User: What is the target? Here is its sequence: MDTSSNHVTVTKRLTVAVTVTATGHAVVTVAGELDAATTARFADCLGGTLHPSCGAVVVDLSGVTFCAAAGLRALLNFTGEARVRGVPVAVVADHTAVTRPVQVLQLTQALSLHERLPDALAWLAVPPCPAGSGPHRPAS
And the starting minibinder: MDILDILLKDRSPKELYKMVVKLLKLIVKIIKKYKKGKKSKEYTEEEFKKEVRQFKSYIELIIEAIIEKLKR

Reply: It is an anti-anti-sigma factor from Amycolatopsis. The site combines a largely hydrophobic helical surface, including L72, L76, V104 and L105, with a loop spanning F66 to A68, and has charged E33, R73 and R100 nearby. Every structure and outcome here is computed, with no measured affinity behind it.

User: The starting design is our baseline. Binder K22 grazes target V104, L23 rests on it, and Y58 hydrogen-bonds to the C67 and A68 backbone while contacting A69, L72, P101 and L105. Would K22E+L23I+Y58P bind more strongly or more weakly?

Reply: Neither; the prediction is comparable. E22 has no steady partner, I23 keeps target V104, and P58 touches V104 and L105. The binder shifts, and its L4 reaches R73 and L76, perhaps offsetting the lost tyrosine.

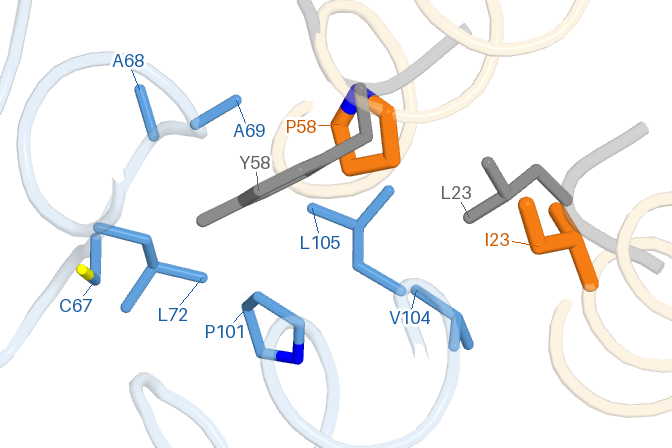
Y58P and L23I near target C67, A68, V104 and L105, with old side chains gray, new ones orange and target residues blue. In every panel, a dashed line is a polar contact in that particular model; the text counts only contacts that most of the models share.

User: Binder M1 brushes target L76 and N77, while Q54 lies against F66 and bonds to the C67 and A97 backbone. Could M1P+Q54D weaken the interaction?

Reply: Yes, it is predicted to. P1 meets target G80, but D54 keeps only F66. The lost hydrogen bonds may matter, though neither change is isolated.

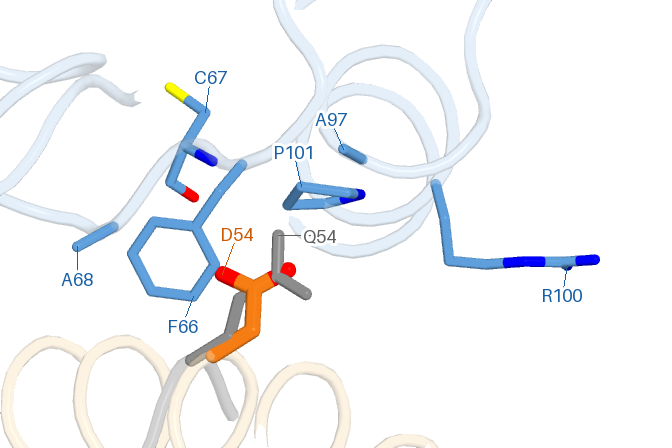
Q54D beside target F66, C67 and A97.

User: Binder K50 pairs with target E33 and touches F66, E51 has no steady contact, and M1 only a faint one. Is M1V+K50R+E51D an upgrade?

Reply: No, it is a predicted sideways move. V1 reaches target G80 and D51 stays free. R50 keeps the salt bridge and F66, so either long, positive side chain seems suitable.

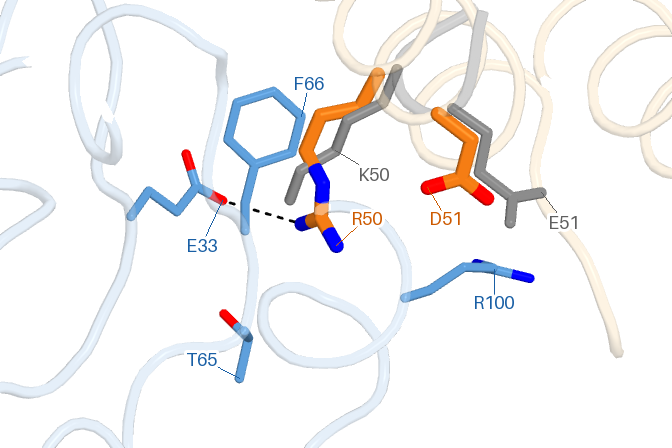
K50R and E51D near target E33 and F66.

User: Binder M19 contacts target L105 and Q106, E64 forms a salt bridge with R73, and E51 is free. Would M19L+E51I+E64I be stronger or weaker?

Reply: Weaker, by prediction. L19 touches target V104 and L105, while neither isoleucine finds a partner. The lost charge pair may contribute, but the first helix also rearranges its contacts.

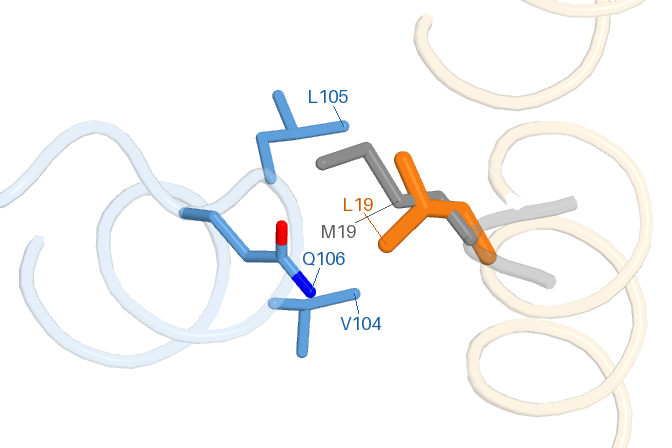
M19L beside target V104, L105 and Q106.

User: Binder K22 skims target V104, K50 meets E33 and F66, and F55 leans on R100. Could K22W+K50I+F55E weaken binding?

Reply: Yes, the model expects so. W22 covers target R100 and V104, but I50 keeps only F66 and E55 loses contact. The added tryptophan apparently cannot make up for the missing salt bridge and aromatic ring.

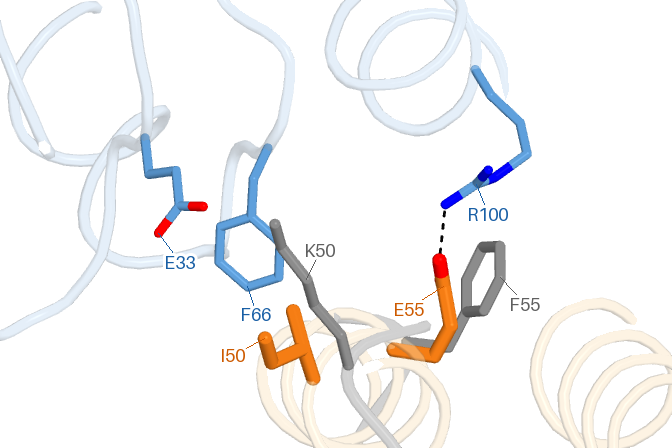
K50I and F55E near target E33, F66 and R100.

User: Binder D2 grazes target N77, and D10 has no lasting contact. Is D2E+D10F an upgrade?

Reply: No, predicted binding is about level. E2 pairs with target R73, and F10 stays unengaged. Binder L4 gains contacts as I3 and I6 lose them, which looks like an even trade.

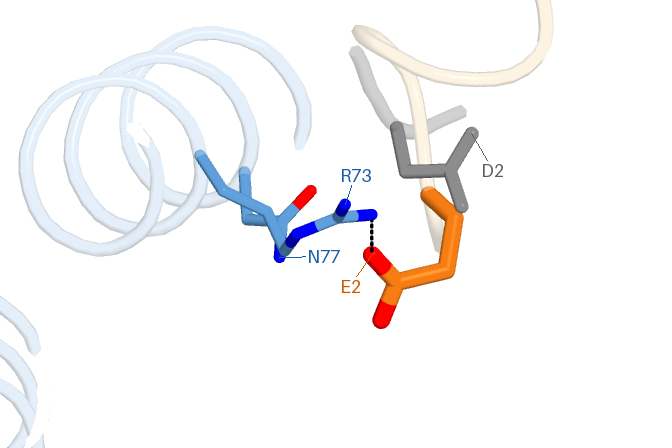
D2E near target R73 and N77.

User: Binder I3 contacts target L72, R73 and L76, I6 touches L76, and Q54 holds the F66 loop. Would I3L+I6E+Q54N be stronger or weaker?

Reply: Neither, as modelled. L3 keeps target L76 and bonds to N77 through its backbone, while E6 disengages. N54 bonds to the C67 and A68 backbone, suggesting a shorter amide can serve this loop.

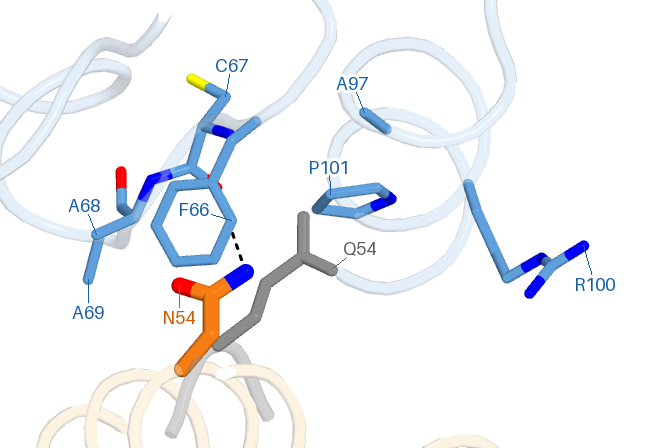
Q54N beside target F66, C67 and A68.

User: Binder I3 sits on target L72, R73 and L76, and Y58 spans the surface from C67 to L105. Could I3V+Y58E weaken the interaction?

Reply: Yes, the predicted loss is large. V3 keeps only target L76. E58 pairs with R100 and touches P101, but gives up the backbone bonds and both leucines. A charge probably suits this greasy patch poorly.

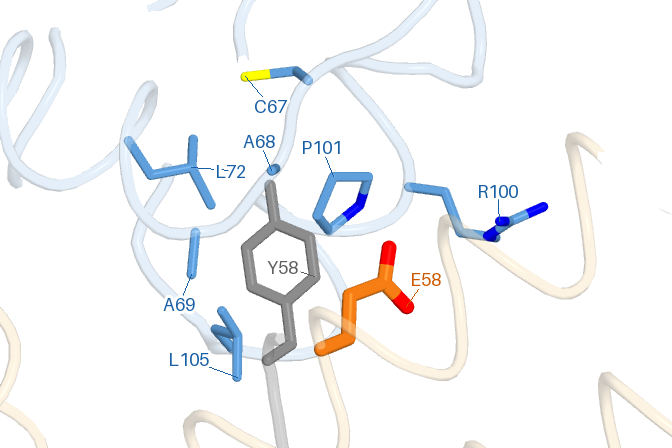
Y58E among target C67, L72, R100, P101 and L105.

User: Binder R11 bonds to the backbone of target Q106, F55 rests on R100, and I3 meets L72, R73 and L76. Is I3L+R11F+F55Y an upgrade?

Reply: Yes, it is a predicted upgrade and becomes the baseline. L3 and Y55 keep the same partners, and F11 lies against target Q106. Binder L61 gains R73 as E64 loses it. A snugger nonpolar fit is plausible, but no single change can take the credit.

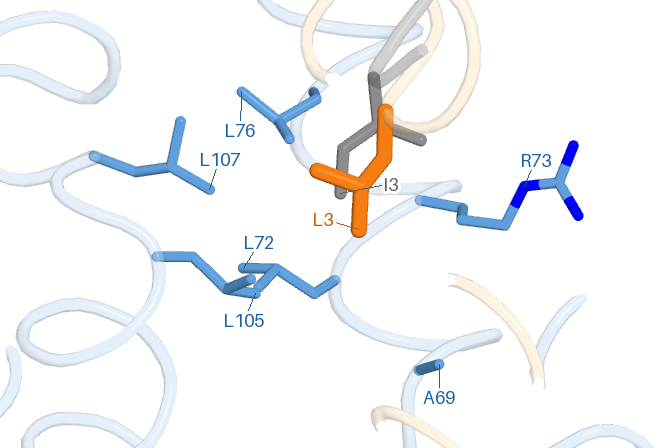
I3L beside target L72, R73 and L76.

User: Now binder M19 touches target V104 and L105, R53 touches F66, and L61 touches R73. Would M19W+R53I+L61M be stronger or weaker?

Reply: Much weaker, the prediction says. W19 meets target L105 and Q106, I53 only skims F66, and M61 contacts A69 and R73. Binder F11 loses Q106, so the bulky tryptophan may be crowding it.

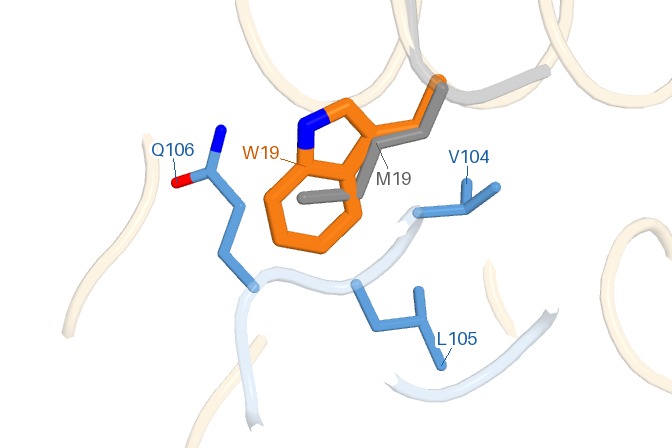
M19W beside target V104, L105 and Q106.

User: In this baseline, binder D2 forms a salt bridge with target R73, and R53 rests on F66. Could D2L+R53E weaken binding?

Reply: Yes, that is the computed outcome. L2 moves to target L76 and N77, E53 loses contact, and binder L61 leaves R73. Losing the charge pair could hurt, as could placing an acid near target E33 and D35.

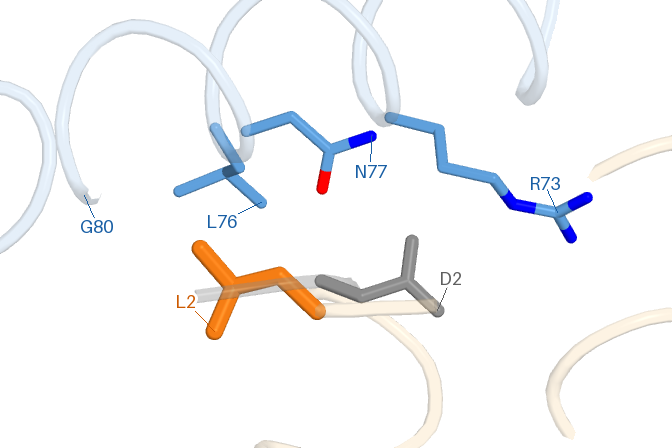
D2L near target R73, L76 and N77.

User: Binder M19 contacts target V104 and L105, L26 contacts R100, and Y58 bridges loop and helices. Is M19L+L26W+Y58N an upgrade?

Reply: No, it is a steep predicted downgrade. The binder cannot be placed reliably, so its new contacts are unknown. A small polar residue may fill the tyrosine's space badly, though the other changes could also be responsible.

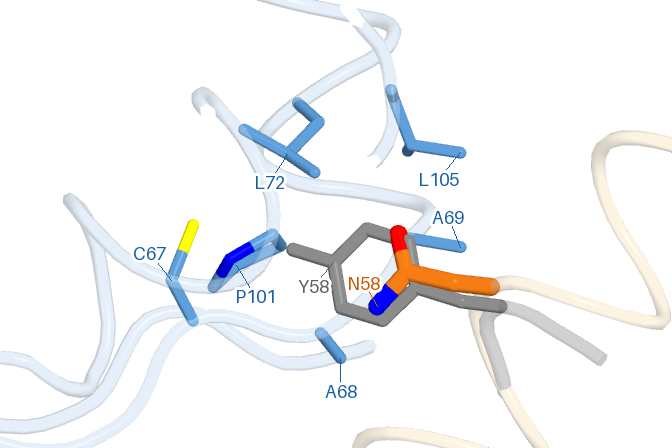
Y58N with target C67, A68, L72 and L105.

User: Binder K50 meets target E33 and F66, while Q54 touches F66 and A97 and bonds to the C67 backbone. Would K50R+Q54D be stronger or weaker?

Reply: Stronger, by prediction, and this becomes the baseline. R50 keeps both partners despite approaching the like charge of target R13. D54 bonds to the C67 backbone and touches A68, and binder E47 gains F66. Neither change came with a gain earlier, but here D54 retains its loop bond, so context seems to matter.

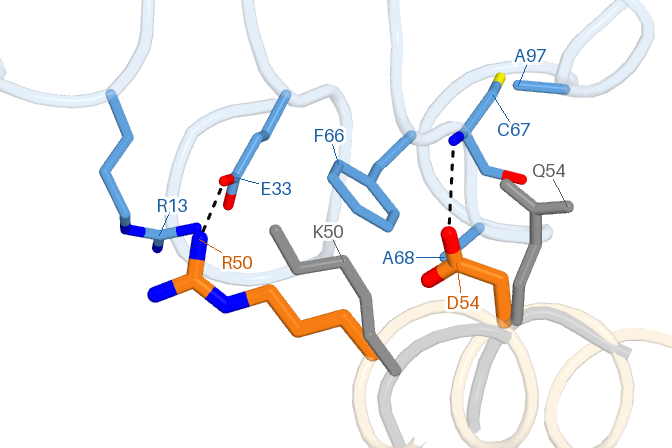
Q54D and K50R near target R13, E33, F66 and C67.

User: Binder I6 touches target L76 and L107, I62 touches L105, and K56 is free. Could I6V+K56M+I62V weaken the interaction?

Reply: Unlikely; predicted binding stays similar. V6 keeps target L76, V62 only brushes L105, and M56 finds nothing. These hydrophobic contacts seem to tolerate trimming.

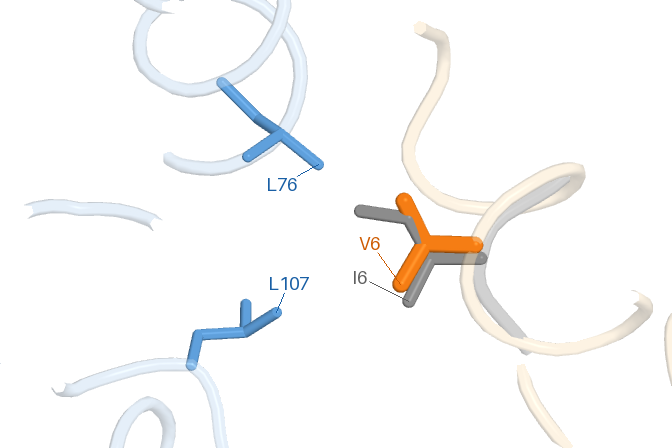
I6V near target L76 and L107.

User: Binder D2 pairs with target R73, E47 touches F66, and R53 now pairs with D35, close to R13. Is D2L+E47I+R53Y an upgrade?

Reply: No, it is a large predicted downgrade, with no trustworthy binding arrangement to inspect. Removing the charges behind both salt bridges is a possible cause.

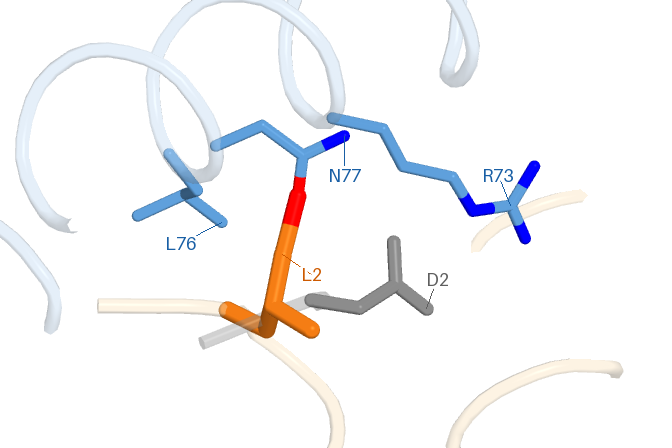
D2L with target R73, L76 and N77.

User: Binder M1 grazes target L76, N77 and G80, and V20 has no steady target contact. Would M1P+V20L be stronger or weaker?

Reply: Far weaker, as computed. P1 grazes the same residues and L20 stays off the target, while binder I6 loses L107 and R53 loses some contact with D35. The contacts hardly explain so large a drop.

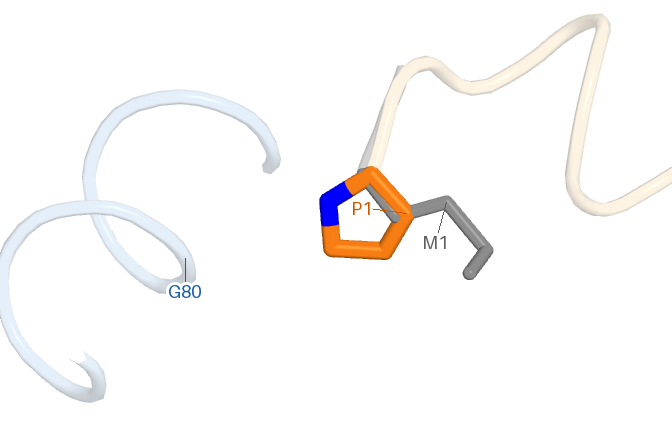
M1P near target G80.

User: Binder M1 has only those faint contacts, and L8 has none that last. Could M1P+L8A weaken binding?

Reply: Unlikely; the prediction is about unchanged. P1 still skims the target and A8 stays clear. The same I6 and R53 contacts fade, which casts suspicion on V20L in the previous step, perhaps through the binder's own packing.

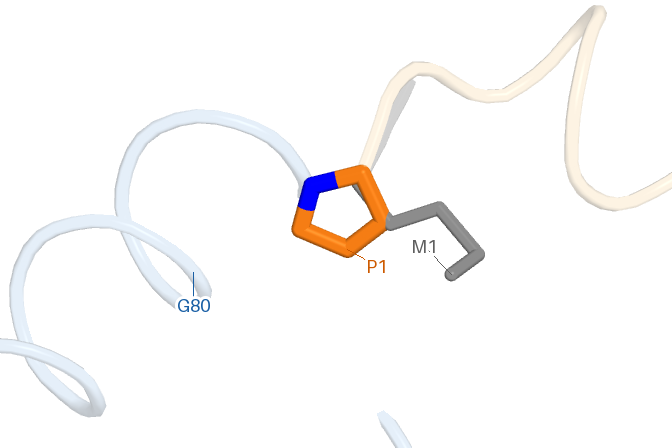
M1P beside target G80.

User: Which design comes out best, and what does this target want?

Reply: The best carries I3L+R11F+K50R+Q54D+F55Y and is predicted to bind far better than the start: MDLLDILLKDFSPKELYKMVVKLLKLIVKIIKKYKKGKKSKEYTEEEFKREVRDYKSYIELIIEAIIEKLKR

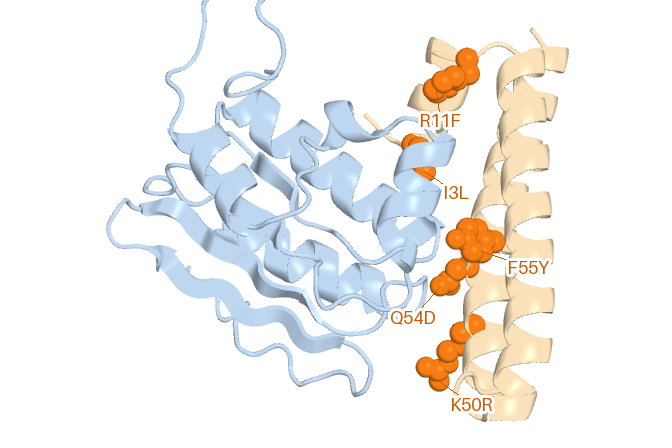
The final complex, with the target pale blue, the binder pale orange and the changed side chains as orange spheres.

The predictions favor tyrosine at binder position 58, bonding to the target's C67 and A68 backbone while covering L72, P101 and L105. They favor a polar partner for that loop at 54, and moderately sized hydrophobic residues at 3, 6, 19, 23 and 62 against target L76, V104, L105 and L107. Around these, the preferred design has an acid at 2 for target R73, positive side chains at 50 and 53 for E33 and D35, and aromatic rings at 11 and 55.

They argue against glutamate or asparagine at binder position 58, tryptophan at 19, leucine at 20, and replacing the charges at 2, 50 and 53 with hydrophobic groups. Each preference is tentative, because every step combines changes, and even proline at 58 is tolerated when the binder shifts.